# Side-chain changes in a minibinder directed at the ADP-ribose pyrophosphatase YjhB

The starting design is a 68-residue minibinder that sets its N-terminal loop and first two helices against YjhB, a NUDIX-family ADP-ribose pyrophosphatase from Aestuariispira insulae. All structures and outcomes described here come from computational prediction, and none has been measured in an experiment.

Target sequence: MIMADGERFKLPASVFVMAREAGRVLLLRRNNTGWMDGHFSLPAGRIKGGETLVSAARRELEEETSLVAKESALFLAHVLHSRNEDGQEWTGYFFECSRFDGSPYLNEPNKHDRLGWYEADQYPSPLVPYVAQALSAIRCSQPFSAYGWAATG

Starting binder sequence: NSNSGGFMSTEELRAAVFKVLERLAREGLSPEEQYKELIYILDDVAPDEDLIRKHFDEFMEWYRRENS

Computed backbone of the complex, before any changes:
């Protein structure tokens, strides 16, 4: 019997930033990516080695929107544990941020084609489904949710 | 399950890679430029960066056959 070196389960992490201004949330519409194009999402990205989750959230917010926030202005609001149909899992860390410098700009026009501030009861449609779940959970003060697990039956 | 979780399924990733690369090839990008742009576009939503490379290599093999 050939035993692989005990490969540990790895759980990739992504950060999301819910930037808020006057009760509204900044959303970006995906375009030209080949996946979920036309759906609105949050500024987001996979963590890179050698950075904290909050540092990654700050970086992604600036990279995608030009908004500059101090790490002390980013608060973890929700953790989403997702599983796709292939059984691959990831964890999303959703930060809220109400204090930042600059005005939002589409810094990544090859990935998004629209940016705007939206009221929670008037979010544009469609949202990326796990983003919609997380935004709803945050509104209801739920710190954690699972996505894609009920669909594995 | 077609209603996959947060990241793309393997099938969704392959479809996205091919769709993006067909566009970039039409725009005249070199394979090196295509890979850099592909990572830029998909790294945040792909379940595994190694899978992006795998599907990129599959596209390049397919593209060479179709244009030889």
């Amino acid at each position: 019997m050939i035993m692989a070196d005990g490969e540990r389960f790895k759980l990739p992490a992504s950060v999301f930033v819910m930037a808020r201004e006057a009760g509204r949330v900044l959303l970006l519409r995906r375009n030209n990516t080949g996946w979920m194009d036309g759906h609105f999402s949050l500024p987001a990205g996979r963590i890179k080695g050698g950075e904290t989750l909050v540092s990654a959230a700050r970086r992604e917010l600036e990279e995608e929107t030009s908004l500059v926030a101090k790490e002390s202005a980013l608060f973890l609001a929700h953790v989403l544990h997702s599983r796709n149909e292939d059984g691959q899992e990831w964890t999303g860390y959703f930060f809220e941020c109400s204090r930042f410098d600059g005005s939002p700009y589409l810094n990544e026009p090859n990935k998004h084609d629209r940016l705007g501030w939206y009221e929670a009861d008037q979010y544009p449609s469609p949202l990326v489904p796990y983003v919609a779940q997380a935004l709803s959970a945050i509104r209801c003060s739920q710190p954690f949710s699972a996505y894609g697990w009920a669909a594995t039956g | 399950n077609s209603n996959s979780g947060g990241f793309m399924s393997t099938e969704e990733l392959r479809a996205a890679v091919f769709k993006v690369l067909e566009r970039l090839a039409r725009e005249g990008l070199s394979p090196e430029e295509q890979y850099k742009e592909l990572i830029y576009i998909l790294d945040d939503v792909a379940p595994d960066e190694d899978l992006i490379r795998k599907h990129f290599d599959e596209f390049m093999e397919w593209y060479r056959r179709e244009n030889s």

The binder's loop rests Phe7 on target Trp90 and Met8 on target Trp35. Helix 1 runs from target Asp86 past Trp35, Gly34 and Thr33 to Asn32. Helix 2 and the loop after it meet target Glu108, Asn110, Lys111, Gly45 and Arg46. This design is the first lead, and each mutant is built on and compared with the current lead.

## 1. Position 23

Changing arginine 23 to alanine gives a predicted loss. In helix 1, Arg23 lies against target Asn32 and hydrogen-bonds to its backbone. Alanine keeps no stable contact, which suggests that the long, hydrogen-donating side chain is useful here.

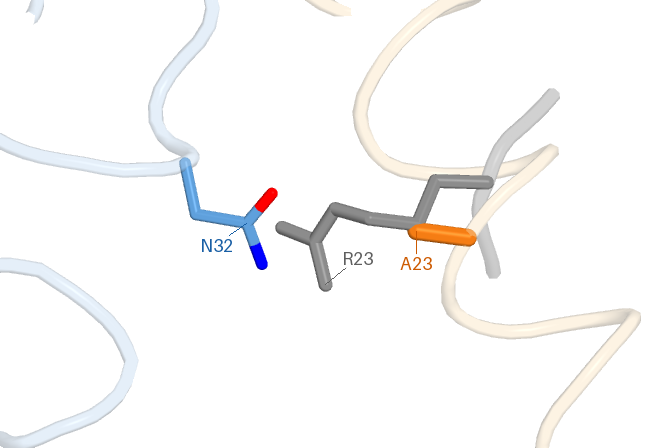
Arginine 23 to alanine beside target Asn32, with the old side chain in gray, the new in orange and the target in blue. The close-ups each come from a single predicted structure, whose polar contacts are dashed; a bond that most other predictions lack is treated as absent in the text.

## 2. Positions 1, 3, 7 and 11

With asparagines 1 and 3 to glycine, phenylalanine 7 to proline and glutamate 11 to arginine, the modelled interface improves. In a shifted pose, Pro7 retains the contact with target Trp90 and adds Trp35 and Tyr130, aromatic partners well suited to a proline ring. Arg11 forms a salt bridge with target Glu85, where glutamate had no lasting partner. The glycines contribute little direct contact. No change can be credited alone, and all four pass into the current lead.

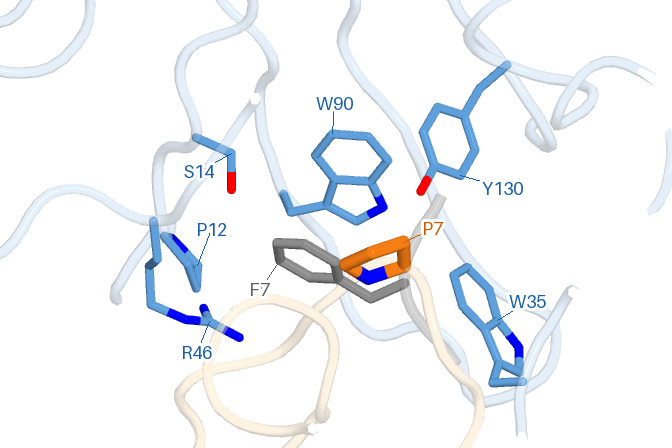
Phenylalanine 7 to proline among target Trp35, Trp90 and Tyr130.

## 3. Positions 6, 23, 40 and 44

Glycine 6 to phenylalanine, arginine 23 to tyrosine, tyrosine 40 to tryptophan and aspartate 44 to asparagine together bring a large predicted loss. The mutant cannot be placed reliably, so its contacts are unknown. In the lead, Gly6, Arg23 and Tyr40 hydrogen-bond to target Asn84, Asn32 and Glu108 respectively, and Asp44 pairs with target Lys111. Disturbing any of these might contribute.

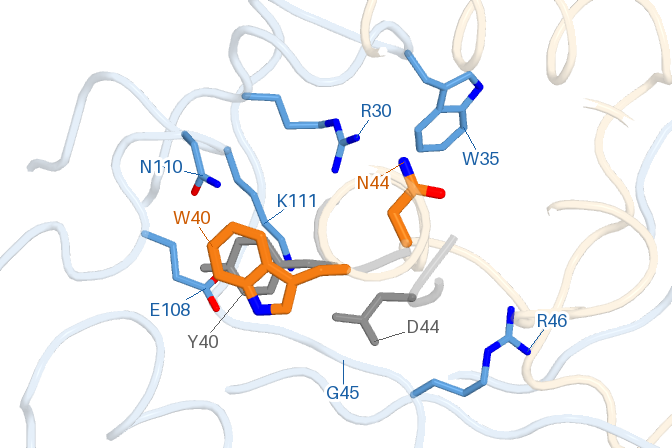
Aspartate 44 to asparagine and tyrosine 40 to tryptophan, superimposed on the earlier pose near target Arg46, Glu108 and Lys111.

## 4. Positions 4, 7, 11 and 42

This mutant combines serine 4 to alanine, proline 7 to alanine, arginine 11 to valine and leucine 42 to phenylalanine, and the modelled interface deteriorates sharply. The binder moves, and Ala7 lies on target Asn84 instead of the aromatic cluster. Val11 cannot keep the salt bridge to target Glu85. Positions 4 and 42 make little contact before or after, so the other two changes are the likelier causes.

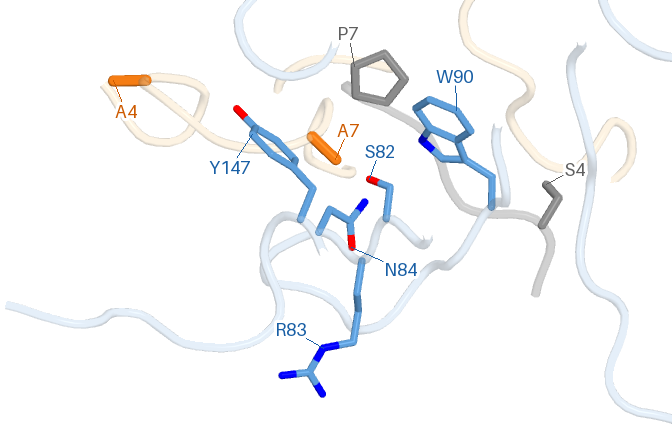
Proline 7 to alanine and serine 4 to alanine near target Asn84 and Trp90, with the old binder overlaid on the new pose.

## 5. Positions 3, 6, 8 and 40

Changing glycine 3 to phenylalanine, glycine 6 and methionine 8 to tryptophan, and tyrosine 40 to glutamate produces a large predicted loss. Trp6 settles on target Gly148, and Trp8 gives up methionine's packing against target Trp35. Glu40 keeps only a backbone hydrogen bond to target Lys111. The added rings may be too bulky for the loop's former path, which would fit the altered pose.

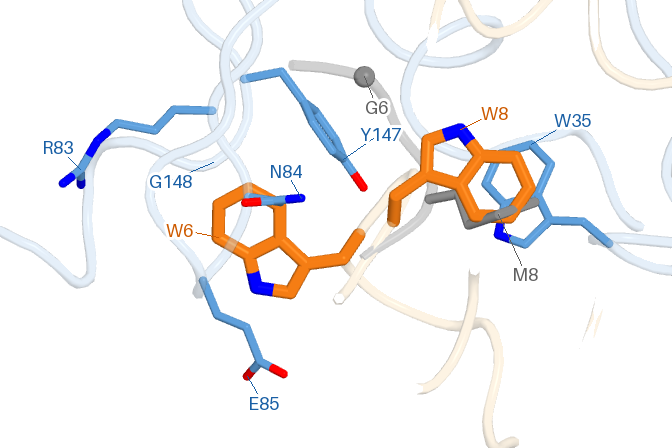
Glycine 6 and methionine 8 to tryptophan near target Trp35, Asn84 and Gly148, with the old binder overlaid on the new pose.

## 6. Position 46

On changing alanine 46 to glutamine, the modelled interface deteriorates greatly. Just beyond helix 2, the backbone of Ala46 hydrogen-bonds to target Arg46, which glutamine merely brushes. The binder also shifts, and its Gly5 and Gly6 lose their backbone bonds to the target. A small side chain may help this loop seat itself.

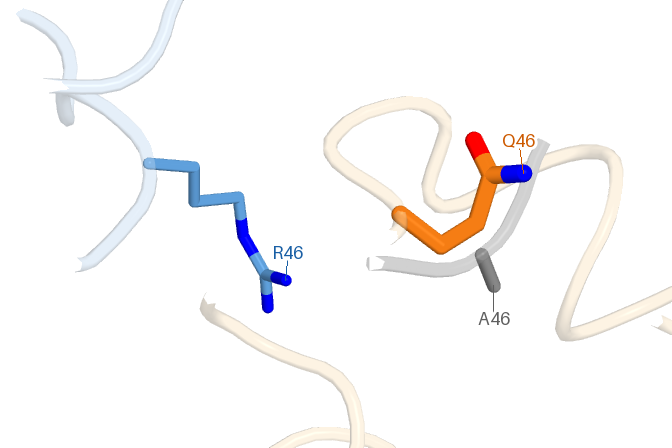
Alanine 46 to glutamine beside target Arg46.

## 7. Positions 4, 8, 21 and 40

Serine 4 to glycine, methionine 8 to valine, leucine 21 to alanine and tyrosine 40 to aspartate yield a predicted gain. Asp40 trades tyrosine's packing and its bond to target Glu108 for a hydrogen bond to Asn110 and a salt bridge with Lys111, a natural partner for a carboxylate. Val8 stays on target Trp35 and adds a backbone bond to Asn84, while position 21 remains out of contact. As the pose adjusts, binder Gly1 and Ser2 gain backbone bonds to target Glu60 and Arg30. The contributions cannot be separated, and the whole mutant becomes the current lead.

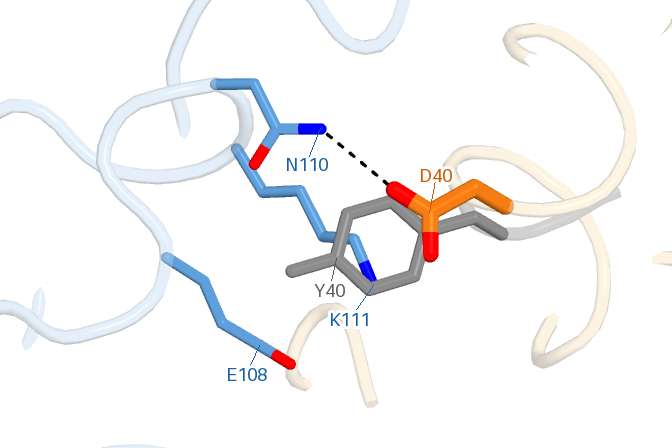
Tyrosine 40 to aspartate with target Glu108, Asn110 and Lys111.

## 8. Positions 1, 2, 6 and 47

For glycine 1 to tyrosine, serine 2 to glutamine, glycine 6 to leucine and proline 47 to glutamine, the predicted loss is large. The binder's first two residues lose their backbone bonds to target Glu60, Glu64, Arg30 and His112, and Gln47 only grazes target Gln88, where proline packed. Leu6 does reach the target's aromatic cluster, but in the new pose this apparently fails to make up for the lost bonds.

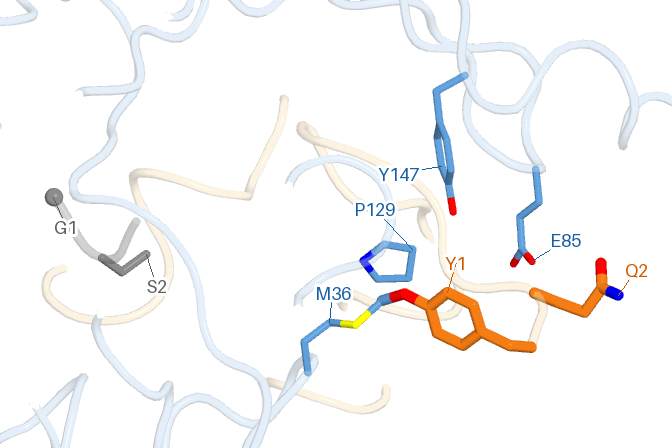
Glycine 1 to tyrosine and serine 2 to glutamine near target Met36 and Glu85, with the old binder overlaid on the new pose.

## 9. Positions 9, 23, 44 and 46

With serine 9 to threonine, arginine 23 to lysine, aspartate 44 to glutamine and alanine 46 to methionine, the modelled interface deteriorates severely. No trustworthy pose emerges to explain why. The original residues hydrogen-bond to target Glu85, Asn32 and Arg46, and binder positions 23 and 46 have each already proved sensitive to a single change.

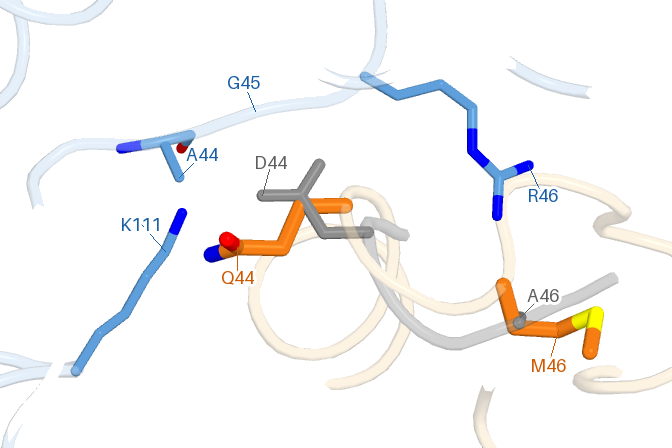
Aspartate 44 to glutamine and alanine 46 to methionine, superimposed on the earlier pose near target Gly45 and Arg46.

## 10. Position 46

Alanine 46 to glutamine, now made in the lead from mutant 7, gives a predicted loss. The backbone bond to target Arg46 again disappears, and binder Pro47 leaves target Gln88. New salt bridges from binder Asp43 and Asp44 to target Arg46 and Arg30 seem not to compensate.

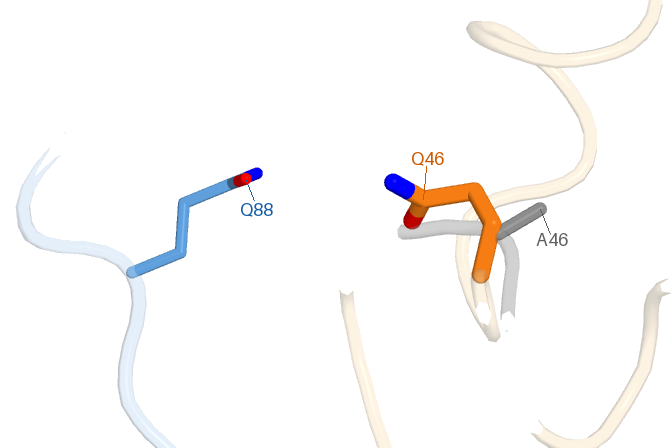
Alanine 46 to glutamine with target Gln88.

## 11. Positions 2, 5, 6 and 12

After serine 2 to glutamate, glycine 5 to leucine, glycine 6 to phenylalanine and glutamate 12 to serine, the modelled interface deteriorates. Leu5 and Phe6 find new packing in a shifted pose, but the backbone bonds from Gly5 to target Ser14 and Tyr130 are gone. Glu2 lies near target Glu85, where repulsion is plausible, and the shorter Ser12 scarcely reaches target Trp35.

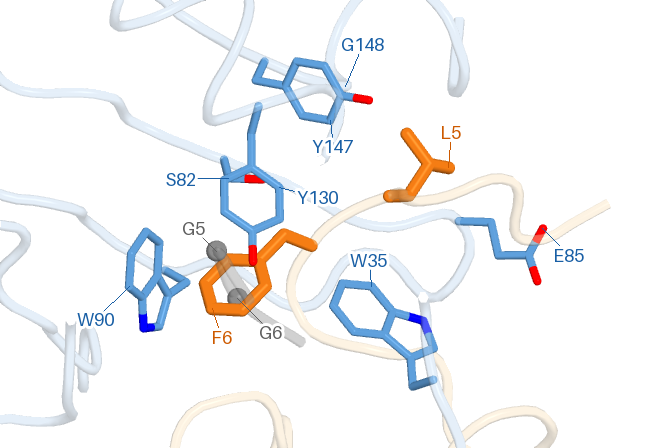
Glycine 5 to leucine and glycine 6 to phenylalanine near target Glu85, Trp90 and Tyr130, with the old binder overlaid on the new pose.

## 12. Position 10

Threonine 10 to serine leaves the modelled interface essentially unchanged. At the start of helix 1, the side-chain hydrogen bond to target Asp86 is lost while the backbone bond persists, suggesting that the former is dispensable. The lead keeps threonine.

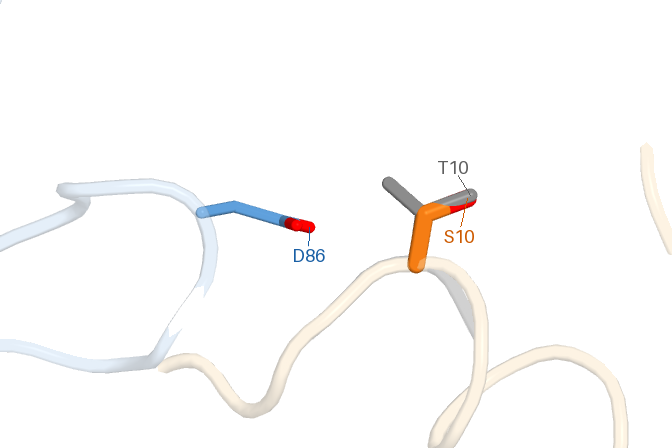
Threonine 10 to serine beside target Asp86.

## 13. Position 19

Lysine 19 to aspartate brings no appreciable predicted gain or loss. Either residue rests on target Gly34, and although aspartate approaches the like-charged target Asp37, charge seems to matter little at this helix 1 site. Lysine is retained.

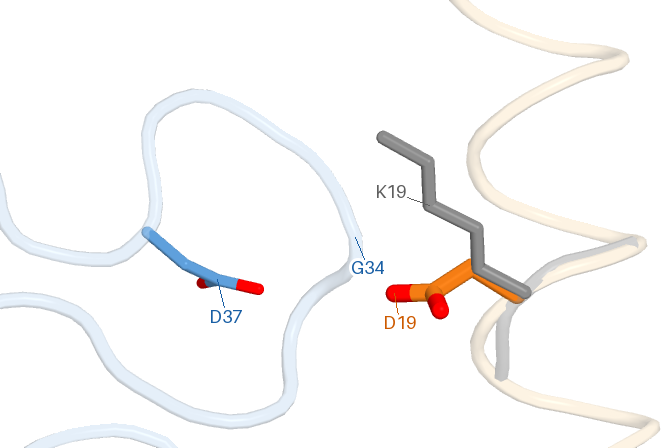
Lysine 19 to aspartate with target Gly34 and Asp37.

## 14. Positions 2, 9, 19 and 23

Combining serine 2 to aspartate, serine 9 to glutamate, lysine 19 to phenylalanine and arginine 23 to asparagine causes a large predicted loss. The binder's placement is too uncertain to supply contacts. Judging from the lead, Glu9 might repel target Glu85, to which serine hydrogen-bonds, and Asn23 may be too short to reach target Asn32.

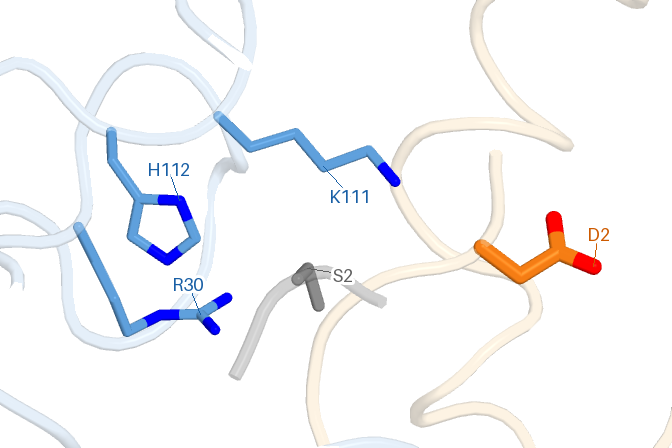
Serine 2 to aspartate, superimposed on the earlier pose near target Arg30, Lys111 and His112.

## 15. Position 45

With valine 45 to leucine, the modelled interface improves. Both residues pack from helix 2 against target Trp35, but leucine is longer and favors helices, so it may fit the indole better. Elsewhere, binder Gly1 gains backbone bonds to target Glu108 and Lys111, and binder Asp44 bonds to the backbone of target Arg46, although Ser2 of the binder loses its packing. Leucine is carried into the current lead.

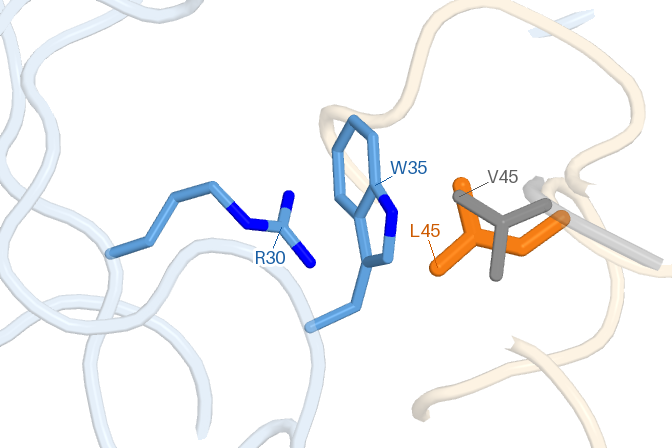
Valine 45 to leucine with target Arg30 and Trp35.

## 16. Positions 1, 2, 12 and 20

Glycine 1 to lysine, serine 2 to glutamate, glutamate 12 to tyrosine and valine 20 to histidine result in a large predicted loss. Glu2 gains a salt bridge with target Arg30, His20 bonds to the target backbone from Asn32 to Gly34, and Tyr12 stays on target Trp35. However, Lys1 and Glu2 sit near like charges on target Lys48 and Glu108, and binder Gly3 and Arg23 lose bonds to the target backbone. These mixed contacts do not readily explain the size of the loss.

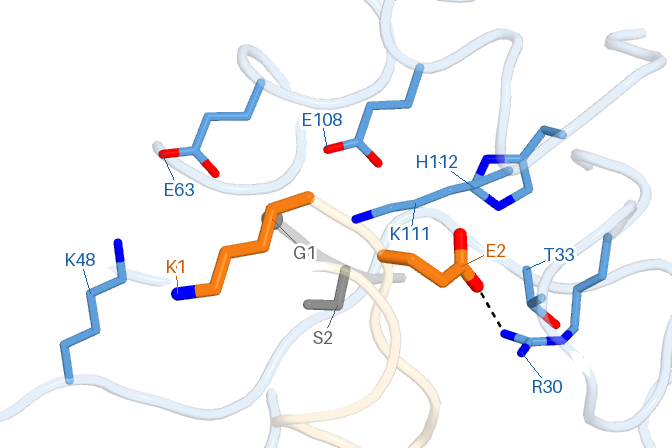
Serine 2 to glutamate and glycine 1 to lysine among target Arg30, Lys48, Glu108 and His112.

## The final design and what the target favors

The best design is mutant 15, which also carries the changes of mutants 2 and 7 and shows a large predicted gain over the start, with a confidently modelled interface.

Final binder sequence: GSGGGGPVSTRELRAAVFKVAERLAREGLSPEEQYKELIDILDDLAPDEDLIRKHFDEFMEWYRRENS

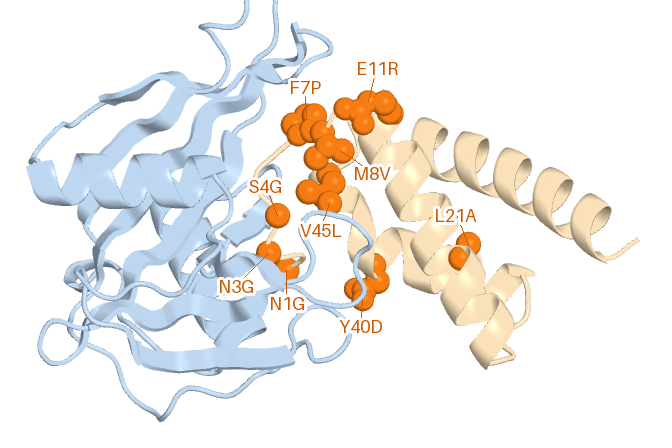
The final complex, with the target in pale blue, the binder in pale orange and side chains that differ from the start as orange spheres.

The predictions favor a glycine-rich N-terminal loop that binds through its backbone, with Gly1 reaching target Glu63, Glu108 and Lys111, Gly3 reaching target Ala44 and Glu64, and Gly5 reaching target Ser14 and Tyr130. The target's tryptophans take modest nonpolar side chains, with binder Pro7 on Trp90 and binder Val8 and Leu45 on Trp35. Complementary charges pair binder Arg11 with target Glu85 and binder Asp40 with target Lys111. Among the adopted changes, only Leu45 is tested alone.

The predictions also favor keeping the binder's long Arg23 against target Asn32 and its small Ala46 beside target Arg46, while serine at position 10 and aspartate at position 19 are tolerated. They argue against shortening residue 23 or enlarging residue 46. Bulky replacements for the loop glycines also appear best avoided, even where they add contacts, although that evidence comes entirely from combined changes.